Engineer: The target is a DUF6146 family protein from Flavobacteriaceae. Both chains are numbered straight through from their first residue.

Target sequence: MKKWHWYLYMIFFGMMGCVAQTKTGADKSATKIENGKVTLSNPDLEYEVIIMDNGFERWFNTNRMPKGHYSIDYLENKNRRWVQQWNAKALQPNSGIDYTIDYNNQTHYGYEVNYMLYHYLLYYQRMNNLKLD

Starting nanobody: QVQLQESGGGLVQAGGSLRLSCAVSGSILRIGIMGWYRQAPGKQREFVASIAGGIILIYRDSVKGRFTISRDNAKNTVYLQMNSLKPEDTAVYYCNAGNKLPLLPSSAPDYWGQGTQVTVSS

Here is the predicted structure of the unmutated complex.
Amino acid sequence: MKKWHWYLYMIFFGMMGCVAQTKTGADKSATKIENGKVTLSNPDLEYEVIIMDNGFERWFNTNRMPKGHYSIDYLENKNRRWVQQWNAKALQPNSGIDYTIDYNNQTHYGYEVNYMLYHYLLYYQRMNNLKLD
Amino acid sequence: QVQLQESGGGLVQAGGSLRLSCAVSGSILRIGIMGWYRQAPGKQREFVASIAGGIILIYRDSVKGRFTISRDNAKNTVYLQMNSLKPEDTAVYYCNAGNKLPLLPSSAPDYWGQGTQVTVSS
């Protein structure tokens, strides 16, 4: 009786713990900085983004905040606001911006995408004396 | 309207190289993004590569390191240099253009070419 009750508890606890813990998998995105470029990859999405900007690669290396310094909520809120202004400027003929950014407010792109986008938009503002606020 | 003209397709042996070109013509004033999709027989069309602002490059993982996208802004022409070609690269390659940078490859481009056949024999 006593061993049988322990067996049931261990099975039940194991199933609940396994389901909950397996659902919390880490963001599989990765960032690589090398040879004048910054590369973001995500194996679940089967694509890779490469920023071929020597200025950004150098600036990012020396000016980035450490991952975890900003919360994901902070980064998402900042990127949504900055992308809104970026897209508004892209509609203006003399803005120097000739494409919009497809940031869907209902999509959670994850920490790595938001962290990289945040720093790229910050870099762009500084290099072009531009405010996206 | 906007027209996209692909060229450079053909038959090539495995391990070989091809260079695709796509020129944009027509009344579009600003094309910030150009790229390539491909479709093999019996498969869904899939993203291959794109270039935005001349400096943001996006590649499908299966082609990275073998394919290189580039753009001549003066000619509004995008190129796809395809090296180390494999039989699984056999497909119709479609040029595309637009002005919306995708953060996920699911965004549809605004304009499409008619396609150019690439056939890689073993």

Structures and binding verdicts alike come from computation here; none of it has been measured. The first step makes three edits together: G32N and I33V in CDR1, and I55V in CDR2. How does it fare?

Analyst: Predicted affinity is higher, so all three edits enter the working design. Binder Gly32 has only slight contact with the target's Asp98 and Tyr99. Asn32 packs against both, and its side chain hydrogen-bonds to the backbone of Asp98. Val33 still rests on target Tyr99, as Ile33 does. Val55 keeps the backbone pairing with target Met52 but gives up packing on Asp53. Elsewhere, binder Arg30 loses hydrogen bonds to the backbone of target Gln92 and Ile97. The polar side chain at 32 may help, since glycine has none to offer, but the three edits are not separated.

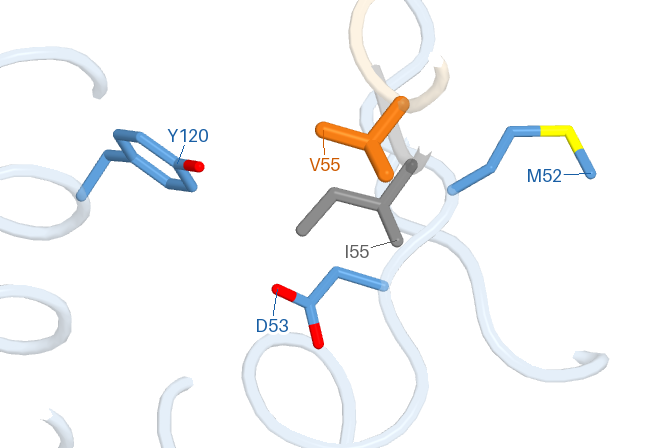
I55V, with the old side chain gray, the new one orange, and the target's Met52, Asp53 and Tyr120 blue. Throughout, dashed lines are the polar contacts of just the one model drawn; a bond that most other predictions lack is treated as absent in the text.

Engineer: Next come G53D and I58S in CDR2, with N99Q in CDR3. What happens?

Analyst: This step is predicted to be harmful, and the working design stays as it was. Ile58 packs on the target's Tyr47 and Val49; Ser58 makes only faint contact with Glu48 and Val49. Gln99 keeps the paired backbone hydrogen bonds with target Thr100 but loses an additional one made by the binder's backbone. There are gains too: Asp53 packs on target Tyr99, and binder Arg30 forms a salt bridge with Asp98. The binder also shifts on the target. A small polar serine probably suits the greasy surface near Val49 less well than isoleucine, though the blame can't be assigned to one edit.

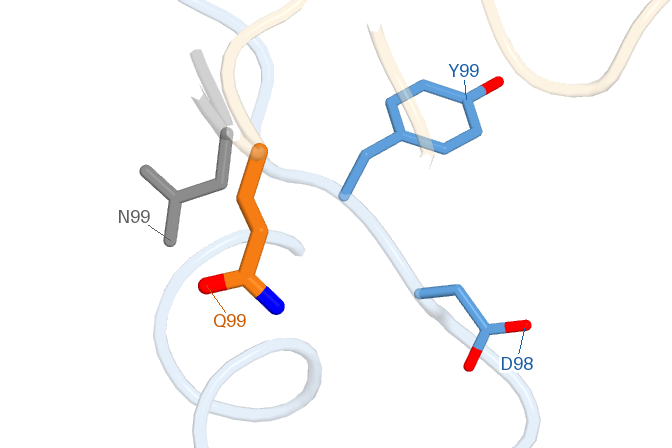
N99Q, shown with the target's Asp98 and Tyr99.

Engineer: Now a single edit late in CDR3, S107T. Does the extra methyl group matter?

Analyst: It is predicted to be harmless, with no real change in affinity, so Ser107 stays. Serine hydrogen-bonds to target Asp102 and packs against it, and threonine does both as well. Binder Leu104 also picks up packing on target Tyr47, without a visible benefit. The likely reason for the tie is that both side chains carry the same hydroxyl group.

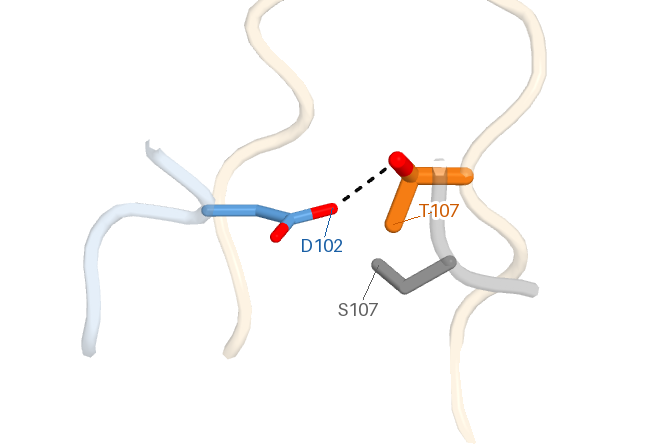
S107T, shown with the target's Asp102.

Engineer: Back to CDR2, where V55Y puts a large aromatic side chain in place of a small one. Is it better?

Analyst: Predicted affinity is about level, and Val55 is kept. Tyr55 retains the backbone pairing with target Met52, then adds packing on Met52 and a hydrogen bond to Tyr120. Meanwhile, binder Ala52 loses its packing on target Tyr99. That loss may offset the gains, but the contacts alone don't settle why they bring no advantage.

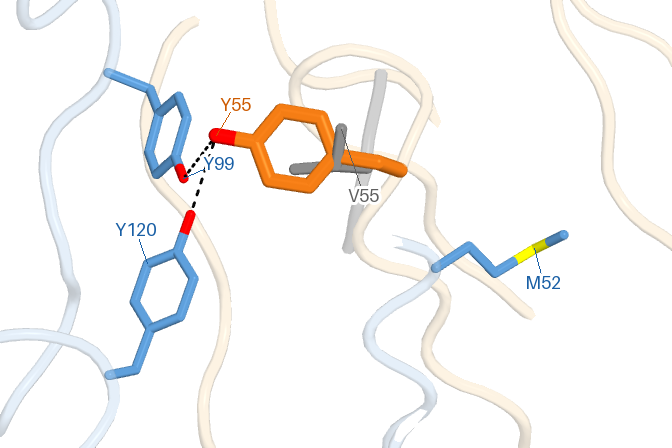
V55Y, shown with the target's Met52, Tyr99 and Tyr120.

Engineer: What about G53K, also in CDR2?

Analyst: The edited nanobody is expected to be a stronger binder, and Lys53 joins the working design. Gly53 hardly meets the target, grazing Tyr99. Lys53 packs on both Asp98 and Tyr99 and forms a salt bridge with Asp98, while the binder's placement shifts somewhat. A positive charge facing a negative one is the plausible source of the gain.

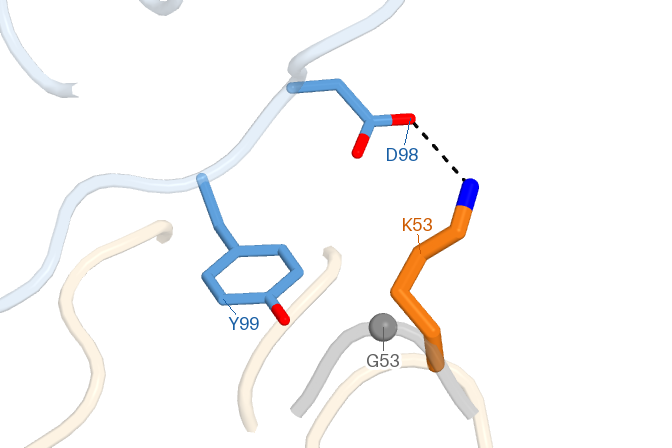
G53K, shown with the target's Asp98 and Tyr99.

Engineer: The next step changes three CDR2 positions: K53R, V55W and L57A. Arginine keeps the positive charge, so does the salt bridge survive?

Analyst: It doesn't, and the step as a whole is expected to give a weaker binder. The working design keeps Lys53, Val55 and Leu57. Arg53 has only marginal contact with target Asp98. Trp55 adds packing on Met52 to the backbone pairing already there, and Ala57 preserves both the pairing with Ile50 and the packing on Met52. Binder Asn99 even gains a side-chain hydrogen bond to the backbone of Asp98. The pose moves as well. Losing the salt bridge may be part of the cost, but with three edits at once that remains a guess.

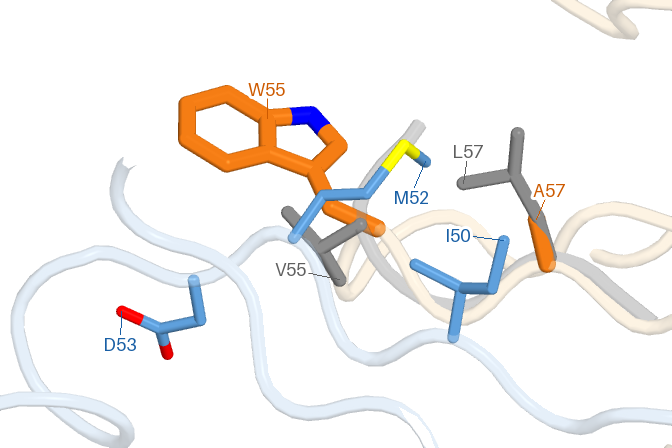
L57A and V55W, shown with the target's Ile50, Met52 and Asp53.

Engineer: Then take position 57 alone, with L57S. Does a polar side chain work there?

Analyst: It makes little difference to predicted affinity, so Leu57 remains. Ser57 loses leucine's packing on target Met52 but keeps the backbone pairing with Ile50. The pose shifts, and other CDR3 contacts appear: Asn99 to the backbone of target Asp98, Leu104 on Tyr47, and Pro105 on Thr107. The retained backbone pairing, which doesn't depend on the side chain's chemistry, may explain the tolerance.

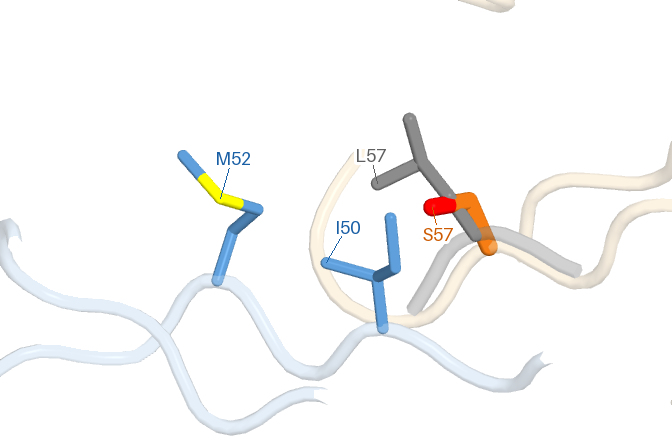
L57S, shown with the target's Ile50 and Met52.

Engineer: Two positions along, at the end of CDR2, Y59R swaps an aromatic ring for a positive charge. The target has glutamates nearby. Does that pay?

Analyst: No, the edit is predicted to be harmful, and Tyr59 stays. Tyr59 pairs backbone to backbone with target Glu48 and packs on Ile50. Arg59 does neither, though it does form a salt bridge with Glu46. As the pose shifts, binder Gly54 and Ile56 gain backbone pairings with Met52 and Ile50, and Ile56 packs on Ile50, but Lys53 loses its contacts with Asp98 and Tyr99. The new charge pair apparently doesn't repay what is lost.

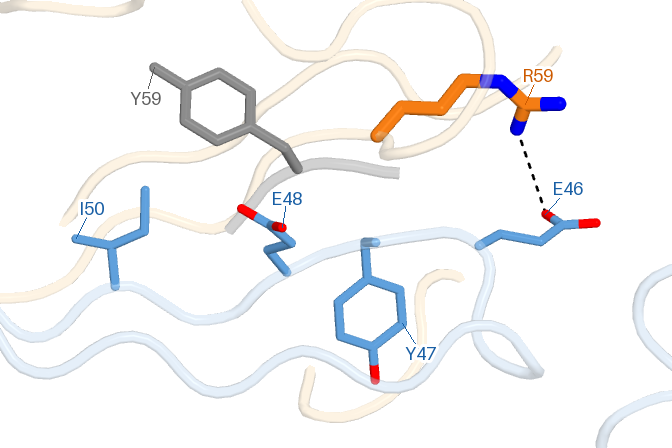
Y59R, shown with the target's Glu46, Tyr47, Glu48 and Ile50.

Engineer: Would a greasy but smaller side chain do at the same position? The edit is Y59V.

Analyst: Predicted affinity is lower again, and the working design is unchanged. Val59 does keep the backbone pairing with target Glu48, but the packing on Ile50 disappears. The pose shifts, costing binder Ile58 its packing on Val49 and Asn99 its packing on Tyr99. Valine is probably too small to replace tyrosine's contact here.

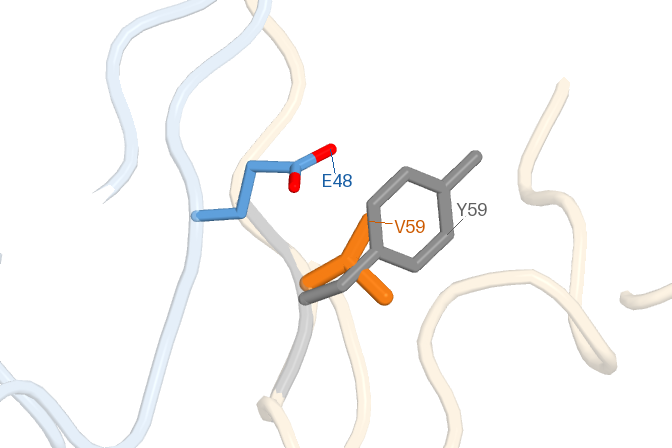
Y59V, with the old binder laid onto the new pose and the target's Glu48 shown.

Engineer: K53L returns to the lysine gained earlier. It keeps a long side chain but removes the charge. What follows?

Analyst: The result is expected to be a weaker binder, so Lys53 is retained. Leu53 still packs on target Tyr99, but the salt bridge and packing with Asp98 are gone. The pose shifts; binder Pro105 gains packing on Tyr47, while Val33 loses its packing on Tyr99. Leucine can't pair with a negative charge, which is the simplest reading of the loss.

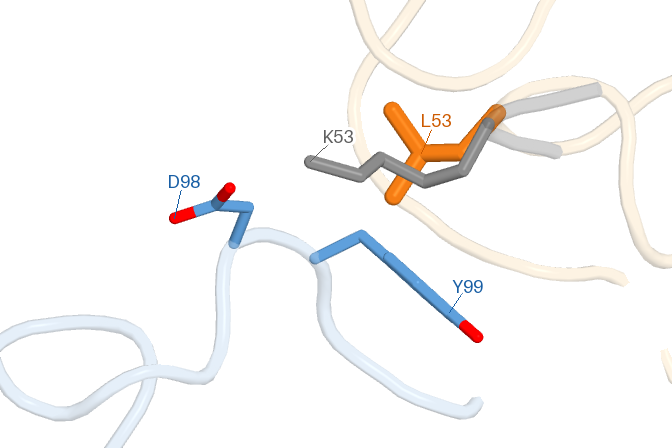
K53L, shown with the target's Asp98 and Tyr99.

Engineer: Over to CDR3, with K100T and P105L together. What do they do?

Analyst: Predicted affinity is higher, and both edits are carried forward. Lys100 packs on target Asp102; Thr100 does too, and adds a hydrogen bond to the target's own Thr100. Pro105 has no lasting contact in the working design, whereas Leu105 packs on Tyr47. Binder Asn99 also gains a side-chain hydrogen bond to the backbone of Asp98. Leucine's larger greasy surface may help beside the tyrosine ring, but the step doesn't show which edit matters more.

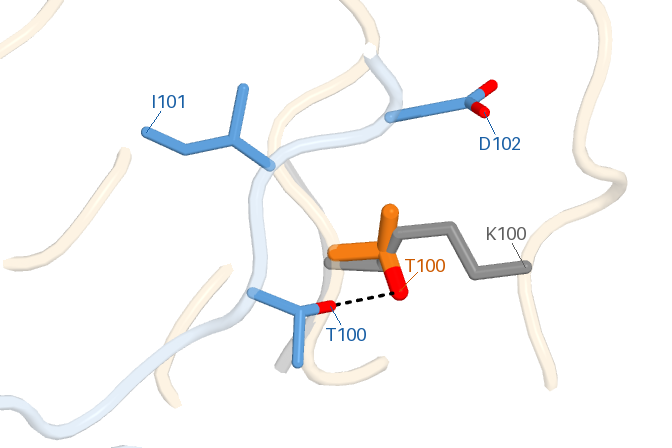
K100T, shown with the target's Thr100, Ile101 and Asp102.

Engineer: That brings up binder Asn99. N99A trims its side chain to a methyl group. Is the side chain needed?

Analyst: It seems to be: the edit is predicted to be harmful, and Asn99 stays. Ala99 keeps every backbone hydrogen bond with target Thr100. What goes is the side chain's hydrogen bond to the backbone of Asp98 and its packing on Tyr99. Binder Val55 gains packing on Asp53, evidently not enough to compensate. Alanine has no polar group to replace the lost hydrogen bond, which probably accounts for the drop.

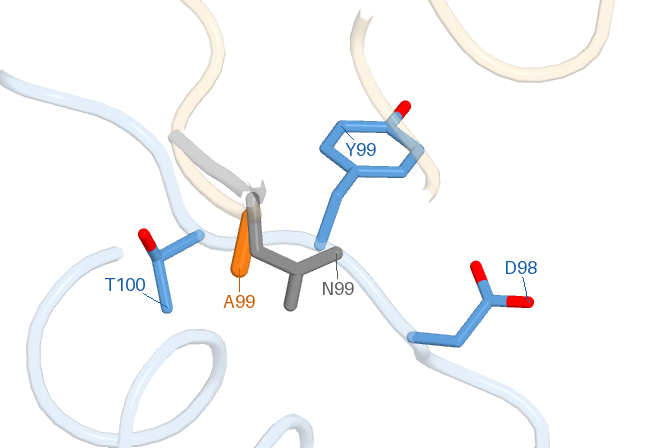
N99A, shown with the target's Asp98, Tyr99 and Thr100.

Engineer: Further along CDR3, L104E trades a greasy side chain for a charged one. How does it compare?

Analyst: Predicted affinity barely moves, so Leu104 remains. Leucine packs on target Tyr109. Glu104 instead hydrogen-bonds to Thr107 and Tyr109 through its side chain, packs on Asp102 and Asn104, and gains a hydrogen bond from its backbone to Asp102. That longer list brings no predicted benefit; placing a negative charge near Asp102 may cancel some of it.

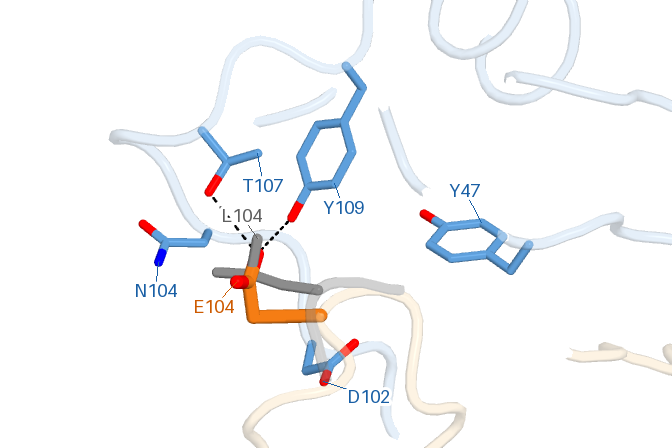
L104E, shown with the target's Tyr47, Asp102, Asn104, Thr107 and Tyr109.

Engineer: Now two neighbouring leucines in CDR3 change together, L101P and L103F. Can the loop take it?

Analyst: Predicted affinity is far lower, and both leucines stay. Leu101 packs on target Tyr99 and Ile101 and pairs its backbone with Thr100 and Asp102; Pro101 only grazes Thr100 and Asp102. Leu103 packs on Ile101 and Leu117, with a backbone hydrogen bond to Tyr47, and Phe103 keeps little beyond a light touch on Tyr47. The pose shifts, and binder Asn99 loses its contacts with Asp98 and Tyr99. Proline lacks the backbone NH used in such pairing, a likely contributor, though the two edits can't be told apart.

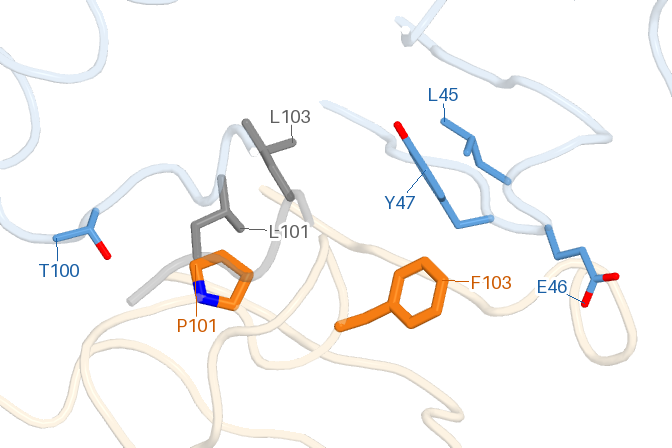
L103F and L101P, with the old binder laid onto the new pose and the target's Leu45, Glu46, Tyr47 and Thr100 shown.

Engineer: And L104G, which removes the side chain at 104 altogether?

Analyst: This is expected to be a stronger binder, and Gly104 enters the working design. The packing on target Tyr109 is lost, but Gly104 pairs its backbone with Asp102 and hydrogen-bonds from its backbone to Tyr109. Binder Leu103 gains the same two kinds of contact with the same two residues. With no side chain in the way, the loop may settle closer to the target.

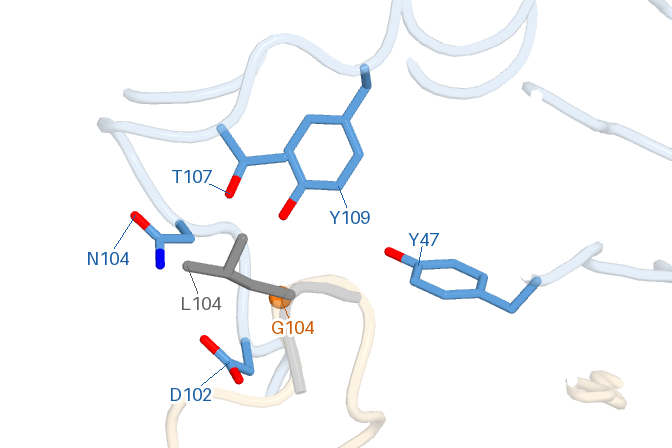
L104G, shown with the target's Tyr47, Asp102, Asn104, Thr107 and Tyr109.

Engineer: Where does that leave the design?

Analyst: That was the last step, and its product is the best overall, with predicted affinity far higher than the start's. It carries G32N, I33V, G53K, I55V, K100T, L104G and P105L.

Final nanobody: QVQLQESGGGLVQAGGSLRLSCAVSGSILRINVMGWYRQAPGKQREFVASIAKGVILIYRDSVKGRFTISRDNAKNTVYLQMNSLKPEDTAVYYCNAGNTLPLGLSSAPDYWGQGTQVTVSS

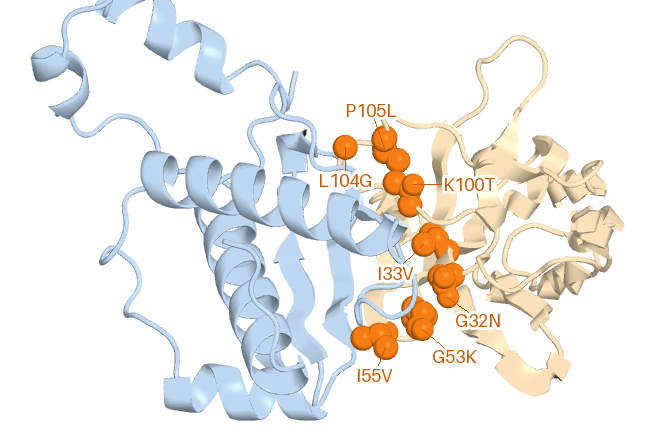
The whole final complex, with the target pale blue, the binder pale orange, and the side chains that differ from the start as orange spheres.

Engineer: So what does this target want from a binder?

Analyst: The predictions favor a binder that pairs its backbone with two target stretches, Glu46 to Met52 and Thr100 to Asp102, and adds well-chosen side chains. In CDR2, position 53 wants lysine for Asp98: leucine loses out, and arginine and aspartate each appear only in losing combinations. Position 59 wants tyrosine, as neither arginine nor valine replaces it. Positions 55 and 57 are more forgiving while their backbone pairing holds. Ile58 looks worth keeping for its greasy contacts, though serine was tried only alongside other edits.

In CDR3, Asn99 earns its place through its side chain, and Leu101 and Leu103 are best left alone, although they were only changed together. Position 104 favors glycine over leucine or glutamate, and 107 accepts serine or threonine. Asn32, Thr100 and Leu105 all arrive in winning groups, so their separate worth is unproven. Above all, avoid trading backbone pairing or a fitted side chain for a longer list of new contacts, which often brings no predicted gain.